# Reading a Nanobody Interface with a Bacterial Adhesin

The target is an adhesin from the Azotobacter group, and its sequence here may represent a single domain. The site is a patch of beta strands with adjoining loops, and the binder is a nanobody of 118 residues.

Target sequence: MALMALLFSAGTLADNDIRLRNMQLITMSHKTYLQGTGVNISGHDLENVAIDLDILKAGQVVGSRIAEARAIGADEAWRIWLPIDIAGSDGFRVRNIRSTRATSEGTAAH

Starting nanobody: EVQLVESGGGVVQPGRSLRLSCAASGFEIDYYGMHWVRQAPGKGLEWIGNIKVDGETNYNPSLKSLVTISRDDSTNTLYLQMNSLRAEDTAIYYCARGRGPSGRLPYWGKGTLVTVSS

Co-folded model of the target and the binder:
Amino acid sequence: MALMALLFSAGTLADNDIRLRNMQLITMSHKTYLQGTGVNISGHDLENVAIDLDILKAGQVVGSRIAEARAIGADEAWRIWLPIDIAGSDGFRVRNIRSTRATSEGTAAH
Amino acid sequence: EVQLVESGGGVVQPGRSLRLSCAASGFEIDYYGMHWVRQAPGKGLEWIGNIKVDGETNYNPSLKSLVTISRDDSTNTLYLQMNSLRAEDTAIYYCARGRGPSGRLPYWGKGTLVTVSS
Repeated sequence: MALMALLFSAGTLADNDIRLRNMQLITMSHKTYLQGTGVNISGHDLENVAIDLDILKAGQVVGSRIAEARAIGADEAWRIWLPIDIAGSDGFRVRNIRSTRATSEGTAAH
Repeated sequence: EVQLVESGGGVVQPGRSLRLSCAASGFEIDYYGMHWVRQAPGKGLEWIGNIKVDGETNYNPSLKSLVTISRDDSTNTLYLQMNSLRAEDTAIYYCARGRGPSGRLPYWGKGTLVTVSS
């Protein structure tokens, strides 16, 4: 099976709390994955992070997916790896980014 | 396994410069805020500064003109440049991986000793 990678870089996508970096669709052995990096830029620990995505084929929305992370500390990044099981998908669009700021209990030195 | 190993310490004369290194393994250094802290003999911990995931640096105001933090993502190494060293800069220097704005530092290296002596 030929390895096929479809690179679609949207550059840096951000809202008030989360910046996305290097988001791309990767197709391997006819399976498609969305990968990239999320960065918590809020200054707070975040919980229940969700990135709502439209999945595209030839410019048309053919599905939706949610990339989730349970808890991301302040000034941390995490790797996004999300299976997209929609044949022929060739693009994506970030529809919304959601999270809840956690109450900080930290007392350590800076 | 997360590991941080500091190096580059030693005995230096006042007024000289010194660069410390922190080799990280078990994680990608650009995925976490990274910090330098120090502890002088008989004193508490003193935060020196950090470099955030996005590359922004922040420094203890009392040290700001004397230190520079950088990192090399390709070698997974954090650096601390110190200039115009004084006797009061004698301390064990630690790198640490931070978590949260509270300054919690759950992962620390073993430290490297810097002695500034004339």

Every structure here is computed, and every gain, loss or tie is an estimate rather than a measurement. Residues are numbered sequentially along each chain, without an antibody numbering scheme.

The nanobody has three binding loops, CDR1, CDR2 and CDR3. At the start, Tyr31 and Gly33 of CDR1 form backbone hydrogen bonds with the target strand that runs from Asp75 to Arg79. CDR2 rests against target Val39, Asp75 and Glu76, while CDR3 touches the target's C-terminal end. Each design is made from, and compared with, the best so far, called the incumbent.

## The three binding loops

When Ser102His is introduced in CDR3, the predicted complex is about as tight as before. The serine only grazes target Thr107 and Ala108, and the histidine finds no lasting partner, so little appears to be lost or gained. The starting design remains the incumbent.

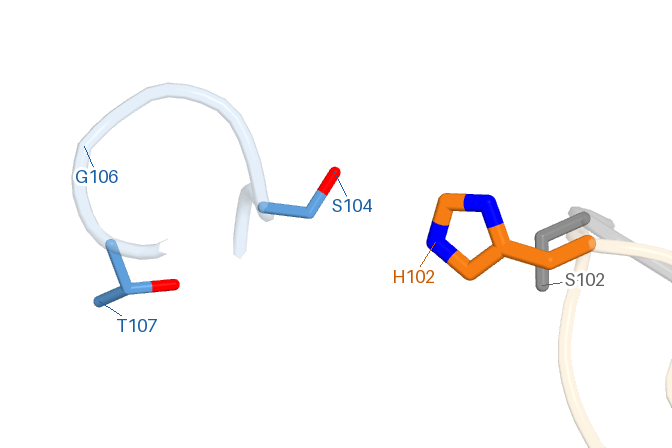
Ser102His near target Ser104, Gly106 and Thr107, with the old side chain gray, the new one orange and target residues blue. Here and below, any dashes link polar atoms that lie close in one sampled model; only those that persist from model to model count as bonds in the text.

With Tyr31Asp + Arg99Lys + Pro101Ala, spanning CDR1 and CDR3, binding is expected to decrease. In the incumbent, Tyr31 hydrogen-bonds to target Thr37 and Arg79 and lies against Thr37, Ala77 and Trp78. Binder Arg99 and Pro101 make only glancing contact. The variant cannot be placed reliably on the target and is set aside. Losing the tyrosine is a plausible cause, but the three effects cannot be separated here.

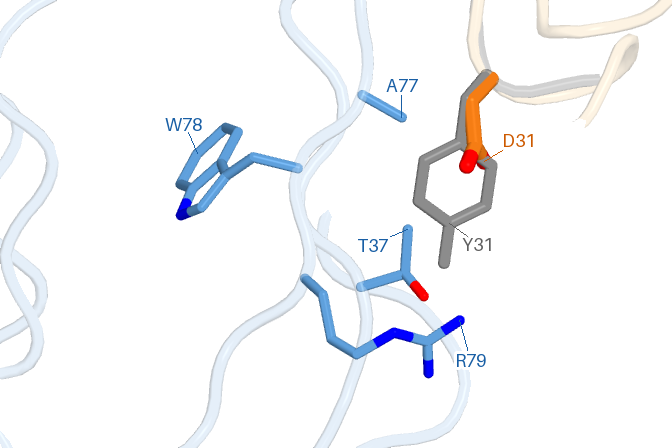
Tyr31Asp laid onto the earlier design's pose, with target Thr37, Ala77, Trp78 and Arg79.

Adding Asp54Glu to CDR2 should make binding tighter. The aspartate hardly reaches target Arg19 and Arg21, whereas the glutamate forms salt bridges with both and packs against Arg19 and Val39. The charge is unchanged, so the benefit probably comes from reach: an extra methylene group carries the carboxylate to the arginines. This design becomes the incumbent.

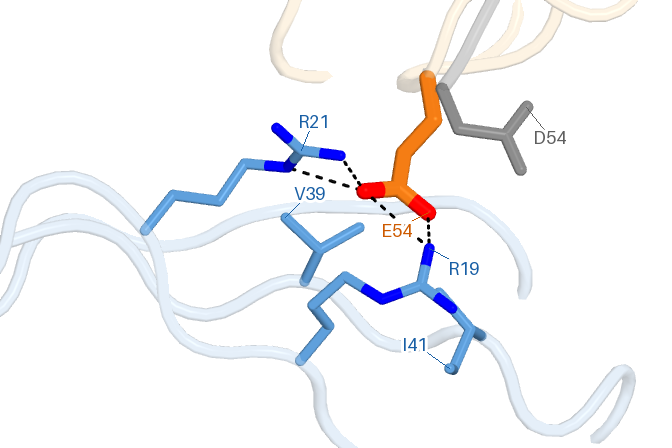
Asp54Glu with target Arg19, Arg21, Val39 and Ile41.

When Gly100Leu is introduced in CDR3, predicted binding is essentially unchanged. The glycine brushes target Asp45 and Glu76, and the leucine makes no steady contact. A hydrophobic side chain generally helps only if it has a surface to bury itself against. The incumbent keeps its glycine.

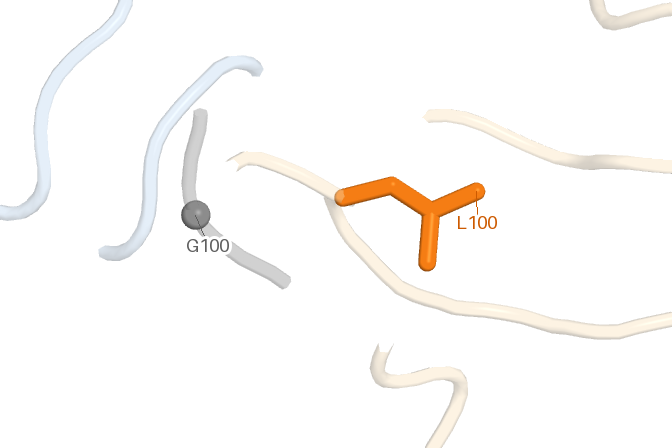
Gly100Leu, with the old binder laid onto the new pose and no target residue close enough to draw.

With Tyr32His in CDR1, binding is expected to stay level with the incumbent. Histidine lies against target Glu76 just as tyrosine does, which suggests that either flat ring can supply this contact. The substitution is not carried forward.

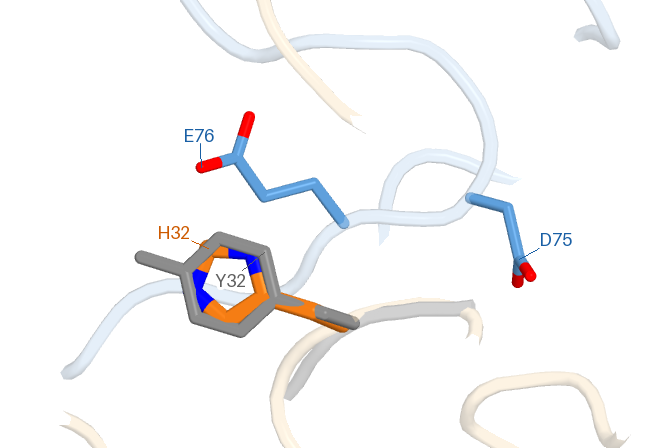
Tyr32His beside target Asp75 and Glu76.

Adding Tyr31Trp + Glu54Leu + Ser102Met, one in each loop, should weaken binding. Trp31 preserves the backbone bond to target Ala77 and the packing along Ala77, Trp78 and Arg79, but loses the hydrogen bonds to Thr37 and Arg79. Leu54 touches target Arg19, Arg21 and Val39 but cannot form salt bridges, and Met102 has no stable partner. Packing seems a poor replacement for the polar contacts, although no single substitution can be blamed. The incumbent stands.

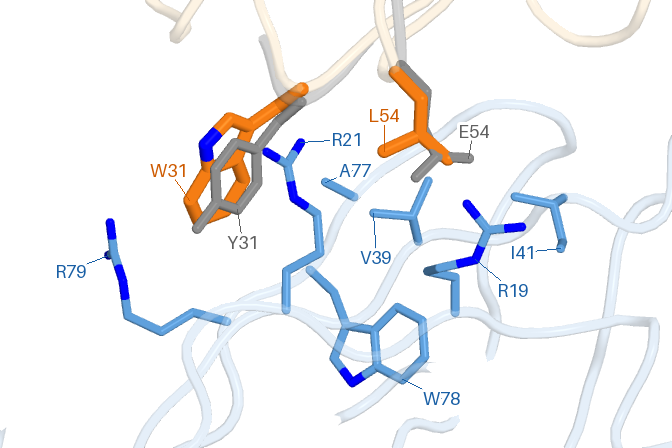
Tyr31Trp and Glu54Leu with target Arg19, Arg21, Val39, Ile41 and Ala77 to Arg79.

## CDR1 and CDR3 along the target strand

When Gly100Trp is introduced, the modelled complex is about as tight as the incumbent's. The binder shifts its pose, yet the large indole ring settles against nothing on the target. As with leucine, bulk here appears tolerated but unused, and glycine stays.

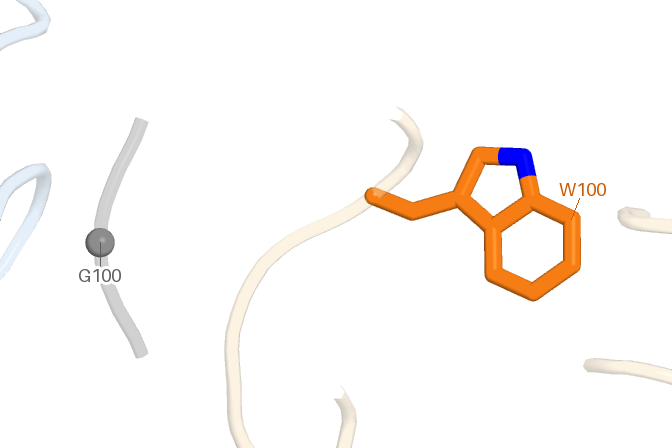
Gly100Trp, with the old binder laid onto the new pose and no target residue within drawing range.

With Gly33Arg + Gly100Ile + Gly103Trp, in CDR1 and CDR3, binding is expected to stay level. Arg33 exchanges the glycine's backbone bond to target Asp75 for a salt bridge and packing, and hydrogen-bonds to the backbone of target His110. The Ile100 backbone pairs with target Ala109 and His110, while Trp103 has no steady contact.

The pose also shifts: binder His35 and Trp47 meet target His110, and binder Asp30 gains a salt bridge to target Arg21 as Glu54 loses its own. The gains and losses may offset each other, and the incumbent is retained.

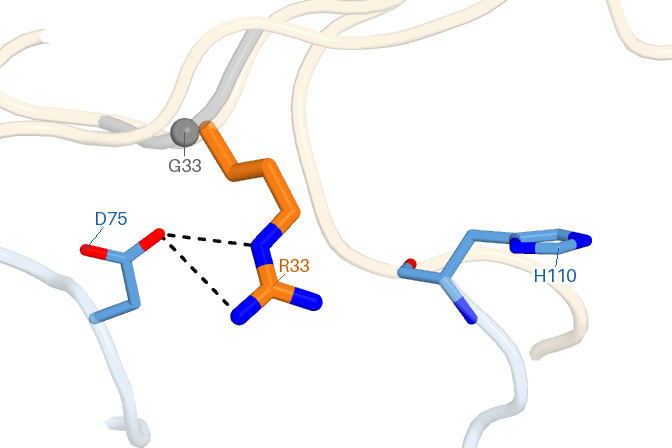
Gly33Arg with target Asp75 and His110.

Adding Tyr31Asp alone should make binding weaker. The aspartate keeps the backbone bond and packing with target Ala77, and in a shifted pose both it and binder Asp30 form salt bridges with target Arg79. However, the hydrogen bond to target Thr37 and the packing against Trp78 and Arg79 disappear. Charge pairing apparently does not repay the loss of the ring, so Tyr31 stays.

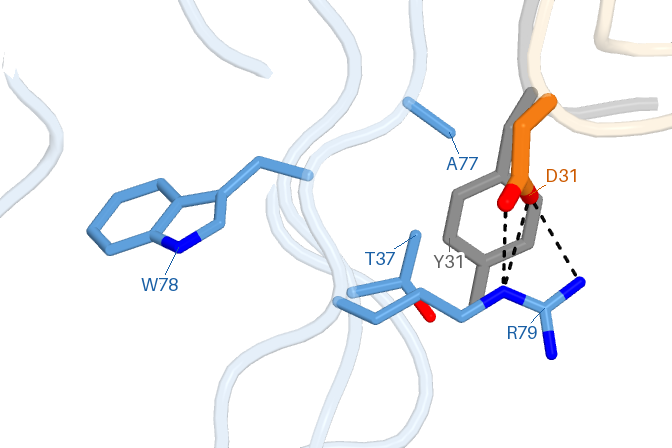
Tyr31Asp with target Thr37, Ala77, Trp78 and Arg79.

## Around the target's acidic residues

When Gly100Asp is introduced, the predicted complex is weaker. Like leucine and tryptophan, the aspartate makes no lasting contact, so contacts alone do not explain the difference. The glycine lies near target Asp45 and Glu76, however, and repulsion between like charges is a reasonable inference. The design is dropped.

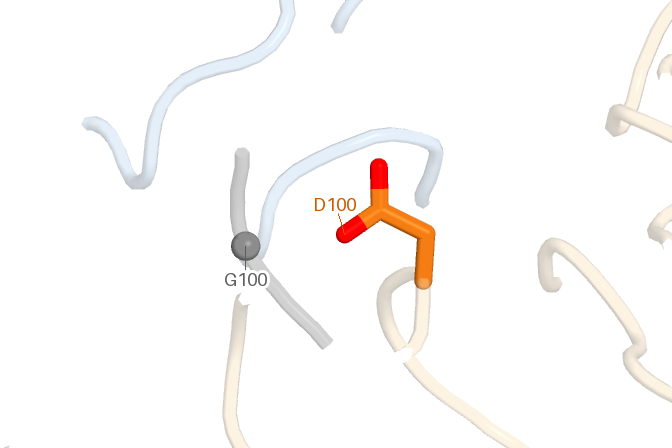
Gly100Asp, with the old binder laid onto the new pose and no target residue near enough to show.

With Pro101Ala alone in CDR3, binding is expected to increase. Proline only skims target Asp45, whereas alanine forms a backbone hydrogen bond to it and packs against target His44. The neighbouring binder Gly100 also gains a backbone hydrogen bond to target Glu76. Proline restricts the backbone and lacks an amide hydrogen, so replacing it may let the loop present hydrogen-bond donors to these acids. The new incumbent carries Asp54Glu + Pro101Ala.

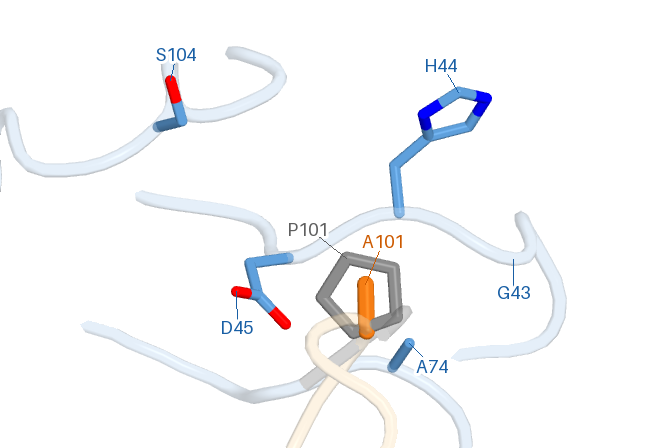
Pro101Ala with target Gly43, His44, Asp45, Ala74 and Ser104.

Adding Lys52Leu to CDR2 should weaken binding. Both side chains rest against target Asp75, so the contacts show no clear cause. A positive side chain probably suits this acidic neighbour better than a hydrocarbon does, even without a salt bridge. Lys52 is kept.

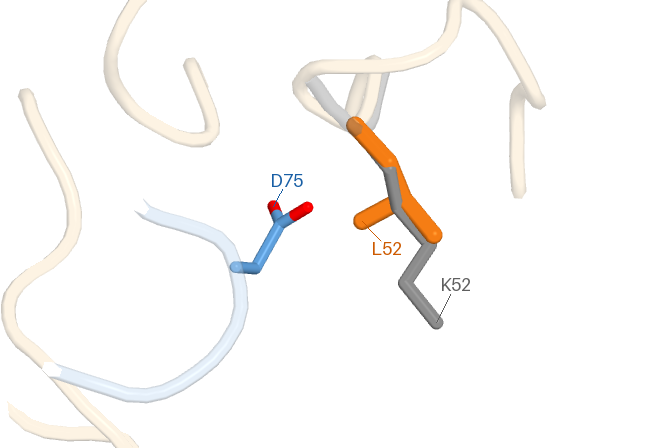
Lys52Leu beside target Asp75.

When Tyr32Asn + Glu54Trp + Gly100Arg is introduced, the predicted complex is far weaker. In the incumbent, Tyr32 and Gly100 both engage target Glu76, while Glu54 touches target Val39 and now holds a salt bridge only with Arg19. The variant has no dependable pose, so its contacts are unknown. Disturbing all three loops at once may be too much, and the incumbent is unchanged.

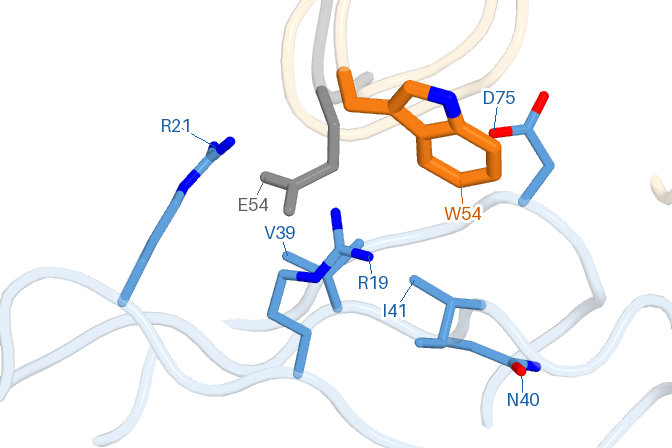
Glu54Trp with target Arg19, Arg21, Val39, Asn40, Ile41 and Asp75.

With Glu28Phe + Gly33Arg + Pro106Asp, in CDR1 and CDR3, binding is expected to increase. Arg33 again trades a backbone bond with target Asp75 for packing and a salt bridge, and binder Arg99 now packs against target Glu76. Binder positions 28 and 106 have no steady contact in either the incumbent or the variant.

Arg33 offers the most visible explanation, but it is never tested alone, and its earlier combination only tied. The credit belongs to the set, and all three substitutions enter the incumbent.

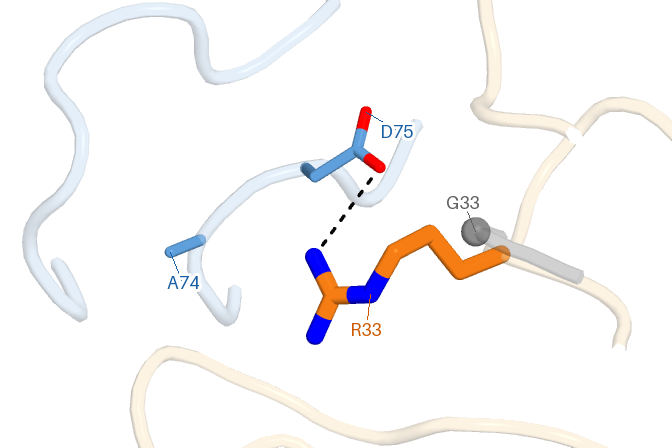
Gly33Arg with target Ala74 and Asp75.

## CDR1 and CDR2 across the strands

Adding Tyr31Arg should make binding weaker. Arginine retains the backbone bond and packing with target Ala77 but gives up the tyrosine's contacts with Thr37, Trp78 and Arg79. Since aspartate also fares worse here, lost ring packing is a likelier common cause than the sign of the charge. The incumbent holds.

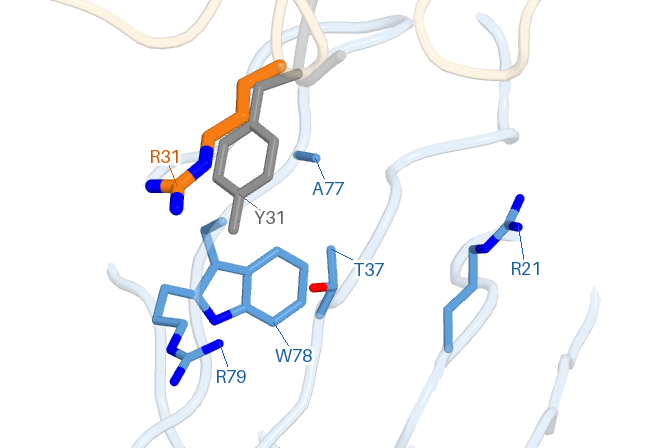
Tyr31Arg with target Arg21, Thr37, Ala77, Trp78 and Arg79.

When Tyr31Ile + Ser102Gly + Arg104Gln is introduced, the modelled complex is weaker. Of the tyrosine's target partners, isoleucine keeps only Ala77, and the two CDR3 positions lack steady contacts before and after. Binder Phe28 gains packing and Asp30 a salt bridge with target Arg79, apparently without making up the loss. This suggests that hydrophobicity alone is insufficient at position 31, though the design does not isolate that change. None of the three is kept.

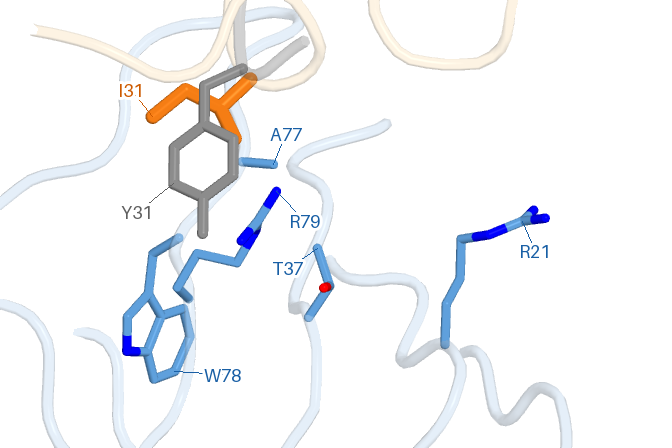
Tyr31Ile with target Arg21, Thr37, Ala77, Trp78 and Arg79.

With Tyr31Lys + Tyr32Trp + Ala101Val, binding is expected to fall sharply. The design replaces both CDR1 tyrosines, which cover target Glu76 to Arg79, and the alanine whose backbone bonds to target Asp45. No trustworthy pose emerges. Losing Tyr31 probably contributes, but the other substitutions cannot be judged separately, and the incumbent stays.

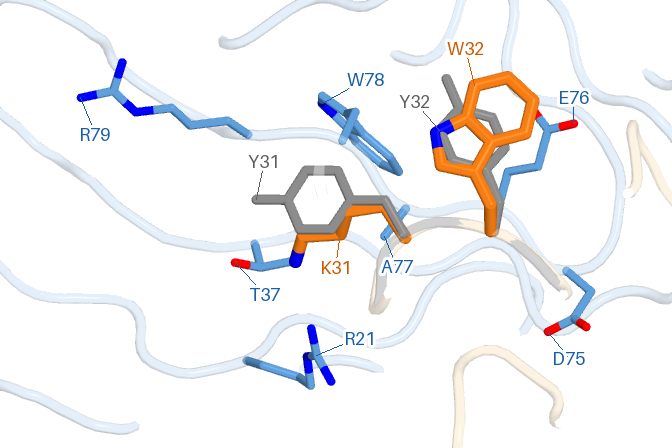
Tyr31Lys and Tyr32Trp laid onto the earlier design's pose, with target Arg21, Thr37 and Asp75 to Arg79.

Adding Val53Lys + Glu54Tyr + Ser102Val should make binding much weaker. In the incumbent, Val53 nestles against target Val39, Asp75 and Glu76 and bonds to Asp75 through its backbone. Glu54 pairs with target Arg19, and Ser102 has no steady partner. The variant's placement is uncertain, so crowding by the lysine and loss of the salt bridge remain only possible causes. The design is not retained.

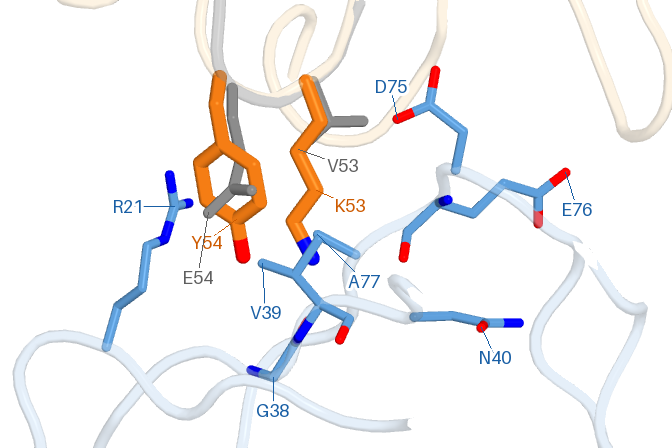
Val53Lys and Glu54Tyr laid onto the earlier design's pose, with target Arg21, Gly38 to Asn40 and Asp75 to Ala77.

## The whole interface

The best design overall carries Glu28Phe + Gly33Arg + Asp54Glu + Pro101Ala + Pro106Asp. It is predicted to bind far better than the start, and its interface is modelled with confidence.

Final nanobody: EVQLVESGGGVVQPGRSLRLSCAASGFFIDYYRMHWVRQAPGKGLEWIGNIKVEGETNYNPSLKSLVTISRDDSTNTLYLQMNSLRAEDTAIYYCARGRGASGRLDYWGKGTLVTVSS

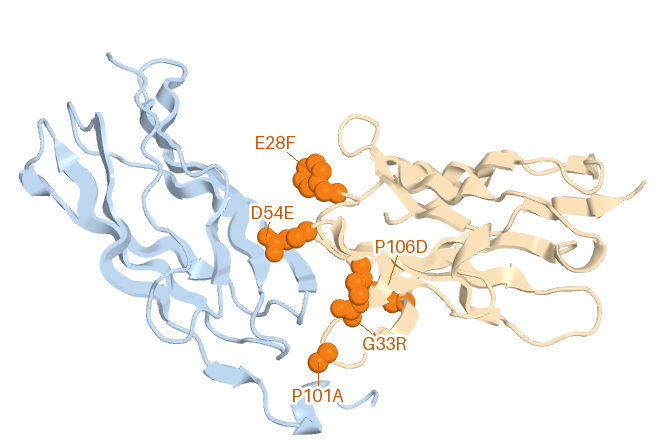
The final complex, with the target pale blue, the binder pale orange and side chains that differ from the start as orange spheres.

The predictions favor a binder that covers the target strand from Asp75 to Arg79 and complements the charges around it. Tyrosine is preferred at binder position 31, where it spans target Thr37, Ala77, Trp78 and Arg79. Position 32 accepts tyrosine or histidine. In CDR2, the favored arrangement has a compact valine at 53 and a glutamate at 54, long enough to reach target Arg19.

Facing target Asp75 and Glu76, the best design places positive side chains: Arg33, Lys52 and Arg99, of which only Lys52 is tested on its own. In CDR3, alanine is favored over proline at 101, with backbone hydrogen bonds from this part of the loop to target Asp45 and Glu76.

The predictions argue against replacing binder Tyr31, putting leucine at 52 or placing an acid at 100, and every combination that replaces Glu54 fares worse. Extra bulk at 100 or 102 brings no predicted benefit.